Interviewer: The target is a helix-turn-helix transcriptional regulator from Levilactobacillus: MDIVKSEVKTMITKSKLKVRSSRALKHQIAMAGLTTKRLAESVDITASYASNIINGKANPGPTTALKIALELSKRLNENMGVNDIFFDVAVKKNATLNFIEPEEVS

The starting design is a 76-residue minibinder: SSPELASEILNYFLAALVRLARRSPRAFRRFSRRSDEEDADLFERAQRRAGGDLRRAADILVRELEAEAEDEDEDD

Where do they meet?

Designer: Binder helices 1 and 3 cover a hydrophobic patch formed by target V8, M11 and I12, beside K9. Binder helices 1 to 3 also meet a second target patch, comprising G61, P62, T63, L66, K67 and L70. Every structure here is predicted, and every binding outcome is inferred from those models, never measured.

Interviewer: What happens with F13->L, D41->E and E44->N?

Designer: Binder F13 rests on target I12, D41 forms a salt bridge with target K9, and E44 contacts target S6, V8 and K9. Predicted affinity decreases sharply. No reliable pose emerges, so contacts cannot explain the loss. The starting design remains our template, the running best on which each round builds.

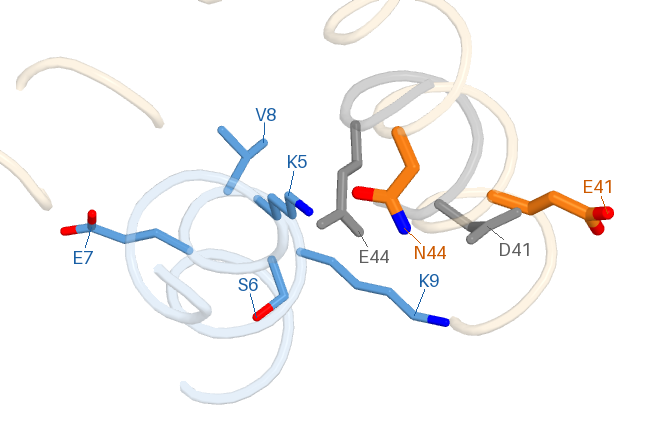
E44->N and D41->E laid onto the earlier pose near target S6, V8 and K9, with old side chains gray, new ones orange and target residues blue. Each close-up shows one of several predicted models, with close polar atoms joined by dashes; the text follows the consensus of the predictions, so the two can differ.

Interviewer: And F13->H, D41->M and Q47->Y?

Designer: F13 and D41 start as before, and Q47 lies against target V8. The modelled interaction gets much stronger, making this the template. In a shifted pose, H13 meets target P62, Y47 covers target V8 and I12, and M41 has no steady partner. The tyrosine ring plausibly suits that hydrophobic patch, though no mutation is isolated.

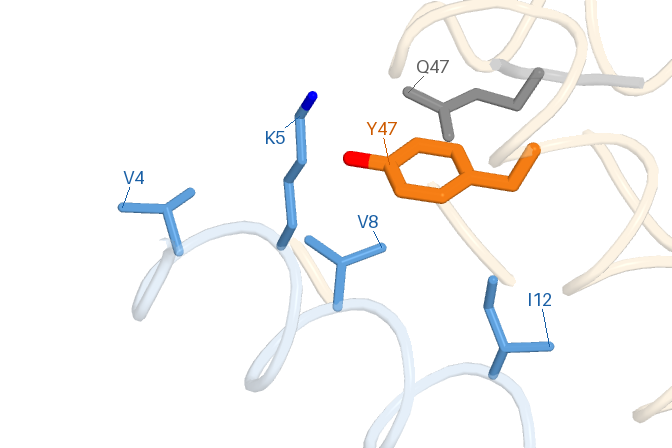
Q47->Y beside target V8 and I12.

Interviewer: What about E4->A, V18->A and S32->N?

Designer: E4 has no stable contact, V18 touches target L66, and S32 hydrogen-bonds through its backbone to target K67. The variant underperforms in silico. A18 and N32 keep those contacts, but binder F28 loses target L66 and K67, and Y47 loses target I12, so the cost may be indirect.

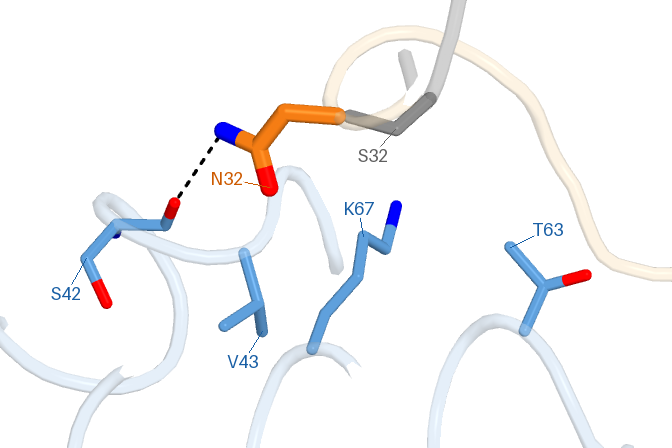
S32->N near target T63 and K67.

Interviewer: How do P3->S, L5->S and S32->A fare?

Designer: P3 grazes target A90 and V91, L5 sits on target M11, and S32 holds target K67. Predicted affinity decreases. A32 retains the backbone bond, S3 has no lasting contact, and S5 hardly reaches M11. A small polar serine probably covers methionine poorly.

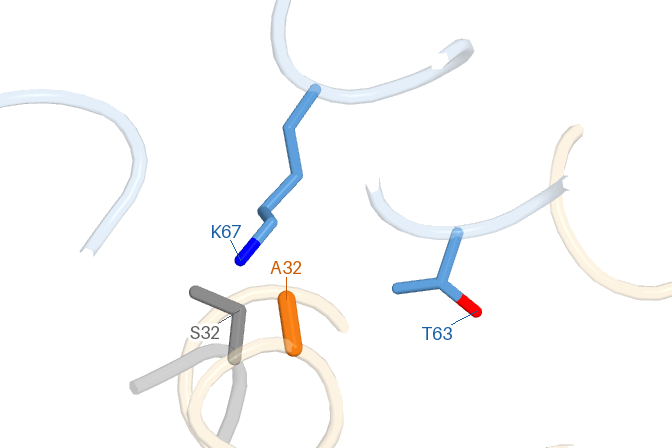
S32->A with target T63 and K67.

Interviewer: What comes of S2->V, L14->Y and R48->Y?

Designer: S2 brushes target E7 and M11, L14 touches target V82, and R48 sits near the similarly charged target K9. The modelled interaction gets weaker. V2 meets M11, Y14 adds target L66 and F99, and Y48 bonds to target K5's backbone. However, the pose shifts, separating binder I9 from target V8 and breaking binder D36's bond to the target T63 backbone, which may outweigh the gains.

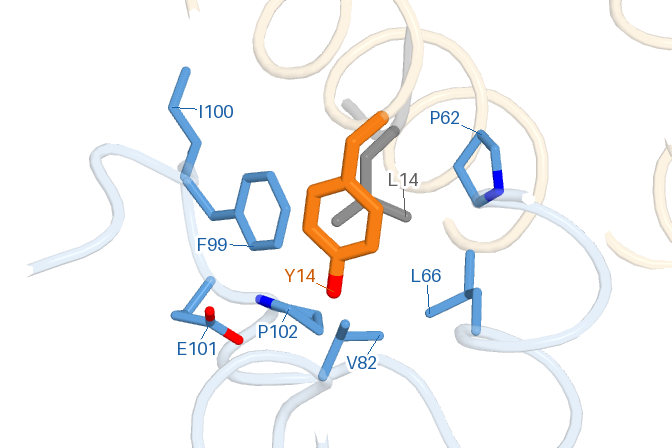
L14->Y among target L66, V82 and F99.

Interviewer: And E37->S with D39->G, in helix 3?

Designer: E37 skims target K16, while D39 hydrogen-bonds to target T63. This pair underperforms in silico. The pose moves, S37 only brushes target K9 and T13, and G39 has no steady partner. Losing the hydrogen bond could be responsible, as could glycine's tendency to loosen helices.

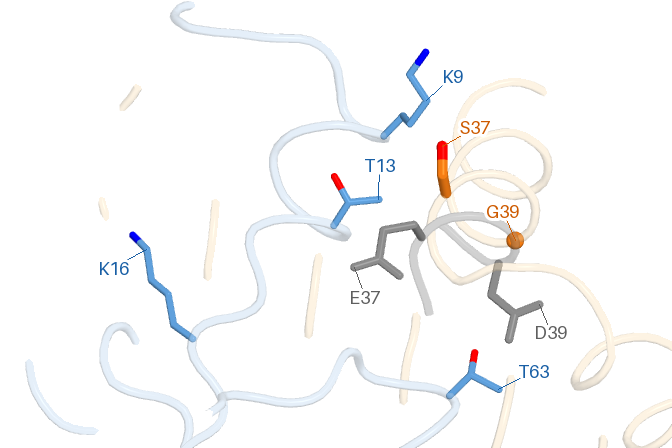
E37->S and D39->G near target K9, T13, K16 and T63.

Interviewer: What do S7->N, E44->M and Y47->I do?

Designer: S7 grazes target D88 and V91, E44 lies on target K9 and I12, and Y47 covers target V8 and I12. Predicted affinity is essentially unchanged, so the template stays. N7 hydrogen-bonds to D88 and M44 adds V8, while I47 gives up I12. Gains and losses may cancel.

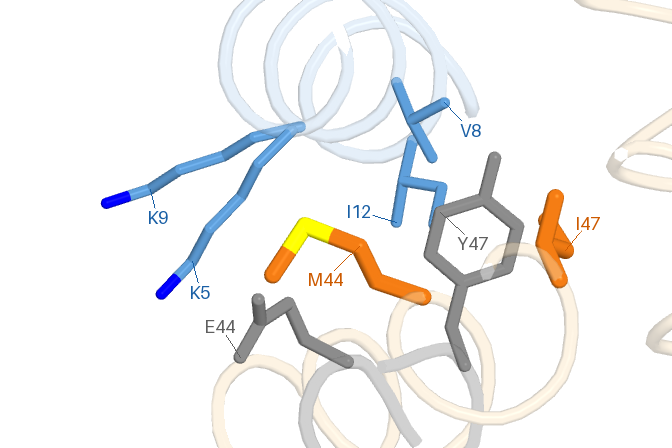
E44->M and Y47->I beside target V8, K9 and I12.

Interviewer: How about L10->M, D36->S and Y47->H?

Designer: L10 nestles among target L17, P62 and D88, and Y47 covers the hydrophobic patch. D36 hydrogen-bonds to the backbone of target G61, T63 and T64, and to T64's side chain. The modelled interaction gets far weaker, with no dependable pose. Aspartate suits the exposed backbone amides at the start of a helix, and serine may be a poor substitute, although all three mutations remain suspects.

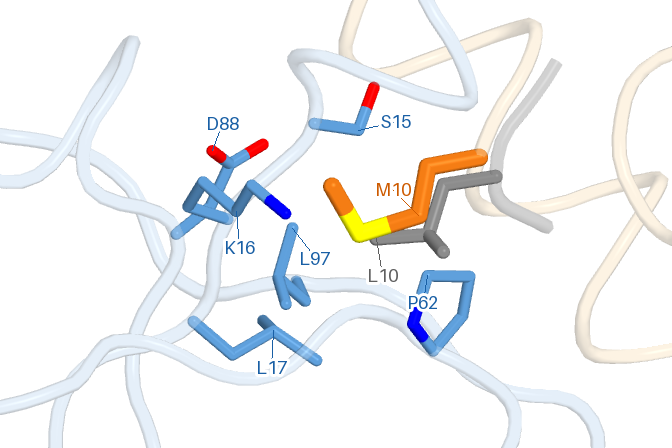
L10->M among target L17, P62 and D88.

Interviewer: And S2->R with F28->W?

Designer: S2 only skims target E7 and M11, while F28, in helix 2, leans on target L66, K67 and L70. Predicted affinity increases, and both mutations enter the template. R2 forms a salt bridge with E7 and lies against M11, while W28 keeps the same partners with a larger ring. Either charge pairing or broader coverage could explain the gain.

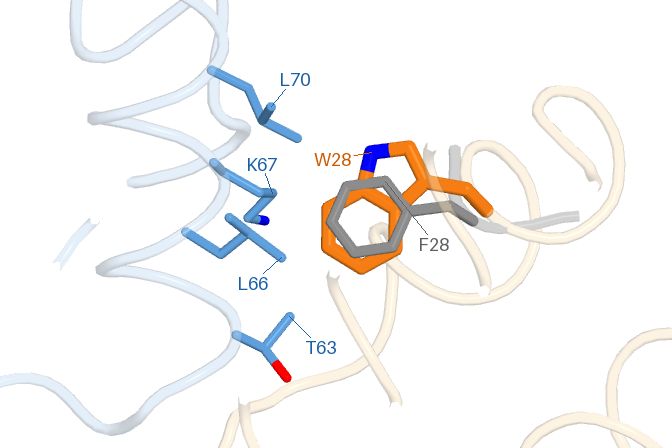
F28->W beside target L66, K67 and L70.

Interviewer: What follows from S7->R and A40->G?

Designer: S7 lightly touches target D88 and V91, and A40 sits against target I12 and T13. The variant underperforms in silico. R7 rests on V91 without a salt bridge to D88, and G40 scarcely reaches I12. Alanine's methyl group may supply both packing and helix stability.

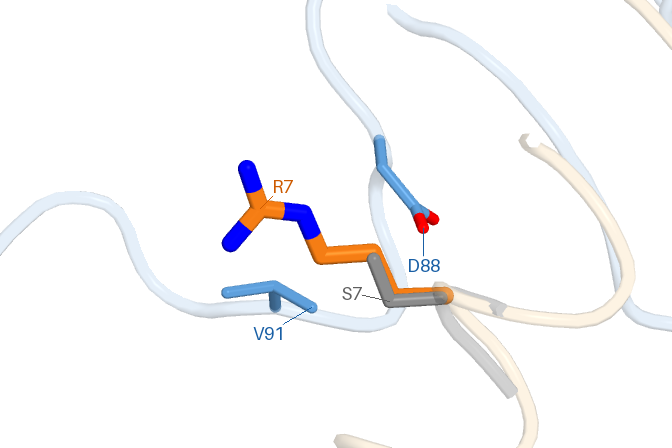
S7->R near target D88 and V91.

Interviewer: What about A6->F, F43->Q and E44->A?

Designer: A6 grazes target M11, D88 and A90. F43 and E44 both touch target I12, and E44 also meets target K9. Predicted affinity decreases steeply. F6 merely brushes D88, Q43 keeps I12, and A44 loses its partners. Binder R2 and L5 also come off the target, suggesting that bulk at position 6 may displace the start of helix 1.

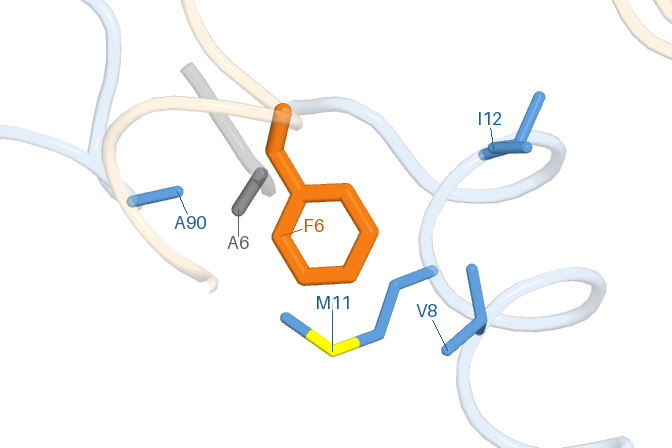
A6->F with target V8, M11, I12 and A90.

Interviewer: And S7->R alongside V18->Q and F31->L?

Designer: S7 has those same light contacts, V18 touches target L66, and F31 skims target T63. The modelled interaction holds about level, and the template is kept. R7 again meets target V91, Q18 retains L66, and L31 has no steady contact. This points toward A40->G as the earlier liability, without proving it.

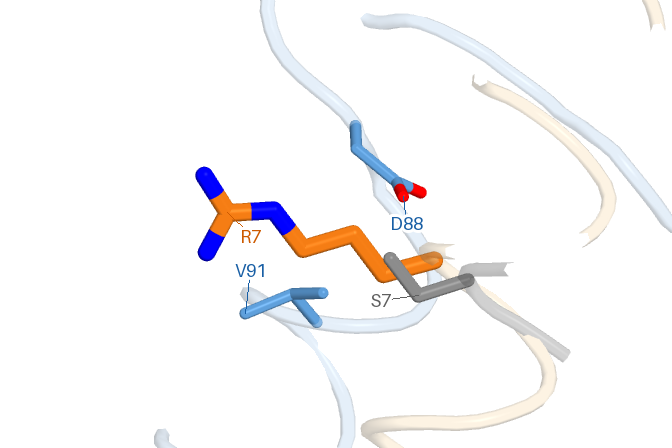
S7->R beside target D88 and V91.

Interviewer: How do R2->S, W28->F and D36->E compare?

Designer: R2 holds target E7 and M11, W28 covers target L66, K67 and L70, and D36 bonds to target G61, T63 and T64. This combination underperforms in silico. S2 loses the salt bridge, while F28 keeps its partners. The longer E36 reaches target K16 and Y49, but keeps only G61 among its backbone partners. Since the other two mutations undo an earlier gain, glutamate's own effect is unclear.

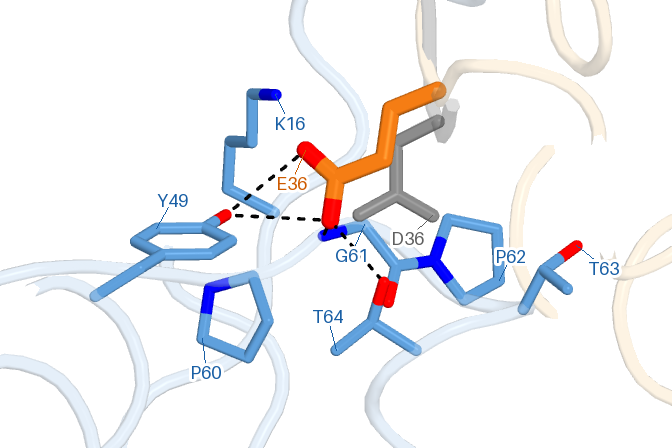
D36->E among target K16, Y49, G61 and T64.

Interviewer: What happens with I9->V, F31->H and F43->P?

Designer: I9 spans target V8, M11 and I12, F31 grazes target T63, and F43 rests on I12. The modelled interaction gets much weaker. V9 and P43 touch only I12, and H31 bonds to T63 while binder D36 loses its bond to that residue's backbone. Proline probably distorts helix 3, and the shorter valine covers less of the patch.

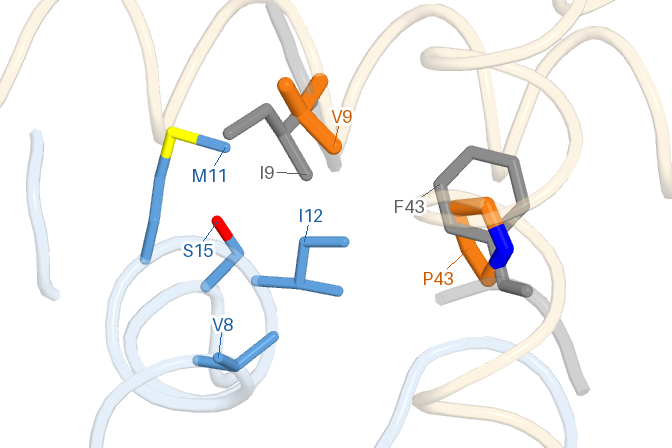
I9->V and F43->P near target V8, M11 and I12.

Interviewer: And F31->Q with D39->K?

Designer: Both old residues face target T63, F31 loosely and D39 through a hydrogen bond. Predicted affinity decreases greatly, and there is no trustworthy pose to inspect. Lysine's charged side chain cannot accept a hydrogen bond as aspartate does, a possible cause that also fits the round containing D39->G.

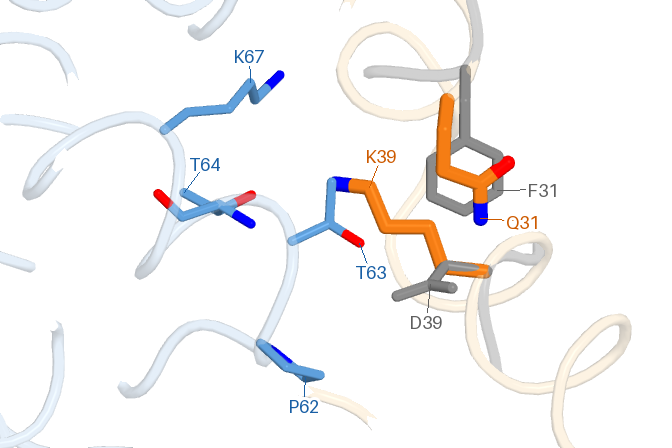
D39->K and F31->Q laid onto the earlier pose near target T63 and K67.

Interviewer: What do L5->M, F31->L and I60->V give?

Designer: L5 sits on target M11, F31 brushes target T63, and I60, in helix 4, has no steady target contact. The variant outperforms the template in silico and replaces it. M5 reaches target I3 as well as M11, and binder W28 adds T63. Methionine's reach may help, though L31 and V60, neither in steady contact, could act through the binder's fold.

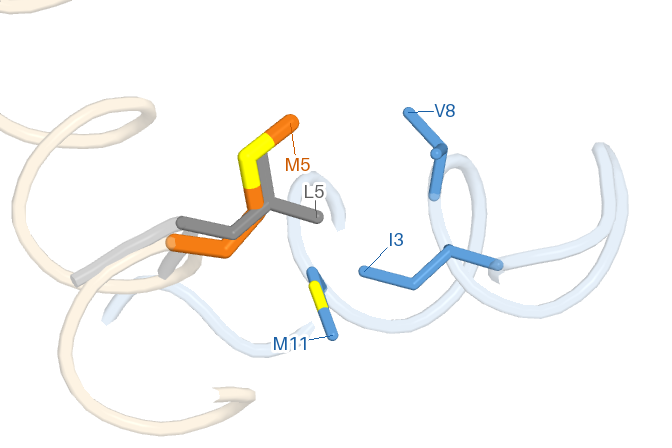
L5->M beside target I3, V8 and M11.

Interviewer: How about S7->H, F43->W and E44->F?

Designer: S7 skims target D88 and V91, F43 touches target I12, and E44 lies on target K9 and I12. The modelled interaction gets stronger, and all three carry forward. H7 hydrogen-bonds to D88 and rests against V91, while W43 and F44 keep their predecessors' partners. The new bond may contribute, as may larger rings covering I12 and the nonpolar stem of K9.

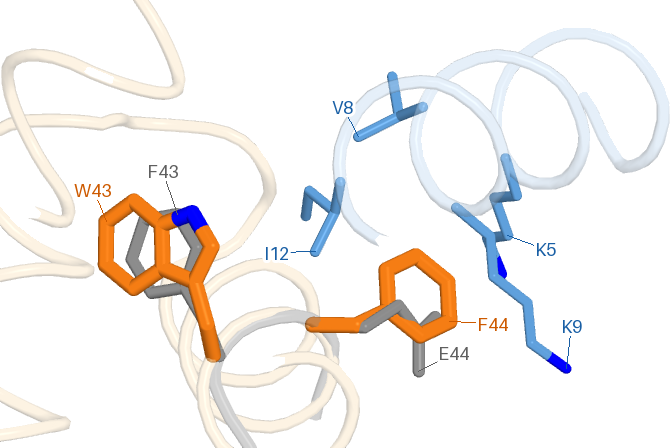
E44->F and F43->W near target K9 and I12.

Interviewer: And H7->Y with D36->S?

Designer: H7 bonds to target D88, and D36 to target G61 and T64. This pair underperforms by a wide margin in silico, leaving no credible pose. Both rounds containing D36->S end this way, which implicates the lost aspartate, although tyrosine may also fit poorly at position 7.

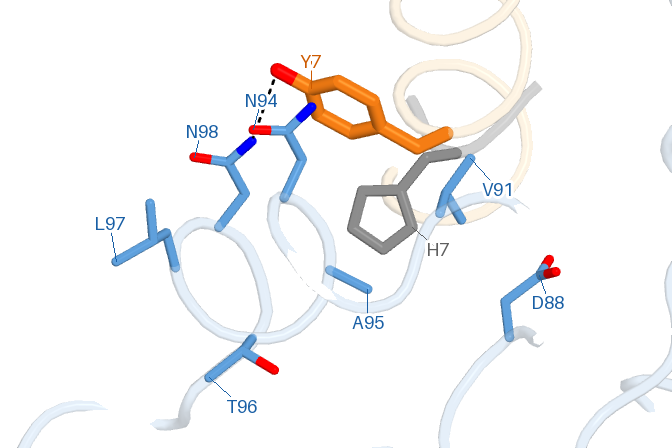
H7->Y with target D88 and V91.

Interviewer: Which design is best overall?

Designer: The template that gains H7, W43 and F44, with predicted affinity far above the start: SRPEMAHEILNYHLAALVRLARRSPRAWRRLSRRSDEEDAMLWFRAYRRAGGDLRRAADVLVRELEAEAEDEDEDD

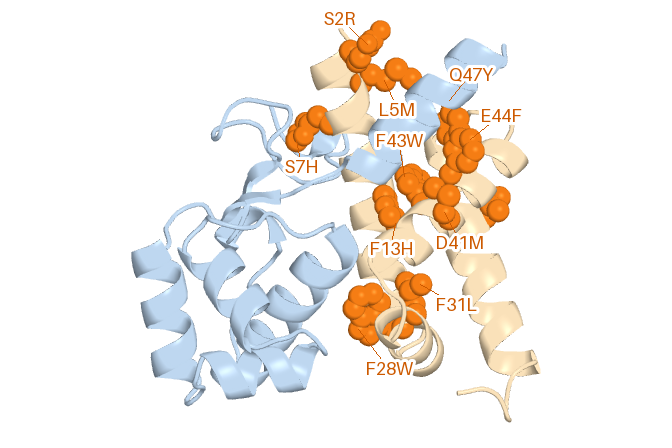
The whole final complex, with the target pale blue, the binder pale orange and side chains that differ from the start as orange spheres.

Interviewer: So what does this target want from a binder?

Designer: The mutations come in groups, so individual preferences are inferences. The predictions favor broad nonpolar cover over target V8, M11 and I12, supplied by binder M5, I9 and A40 and by aromatic rings at 43, 44 and 47. Around target P62, L66 and L70, the best model uses binder leucines at 10, 14 and 17, histidine at 13 and a large ring at 28.

They also favor short hydrogen-bond acceptors, with aspartate at 36 for target G61 and T64 and at 39 for target T63. At the edges, arginine at 2 pairs with target E7, and histidine at 7 with target D88.

The predictions disfavor combinations that replace those aspartates, put glycine or proline in helix 3, shrink positions 5 or 9, or add bulky rings at 6 or 14. Extra contacts alone are no guarantee, and the favored designs add them while keeping both patches covered and both aspartates engaged.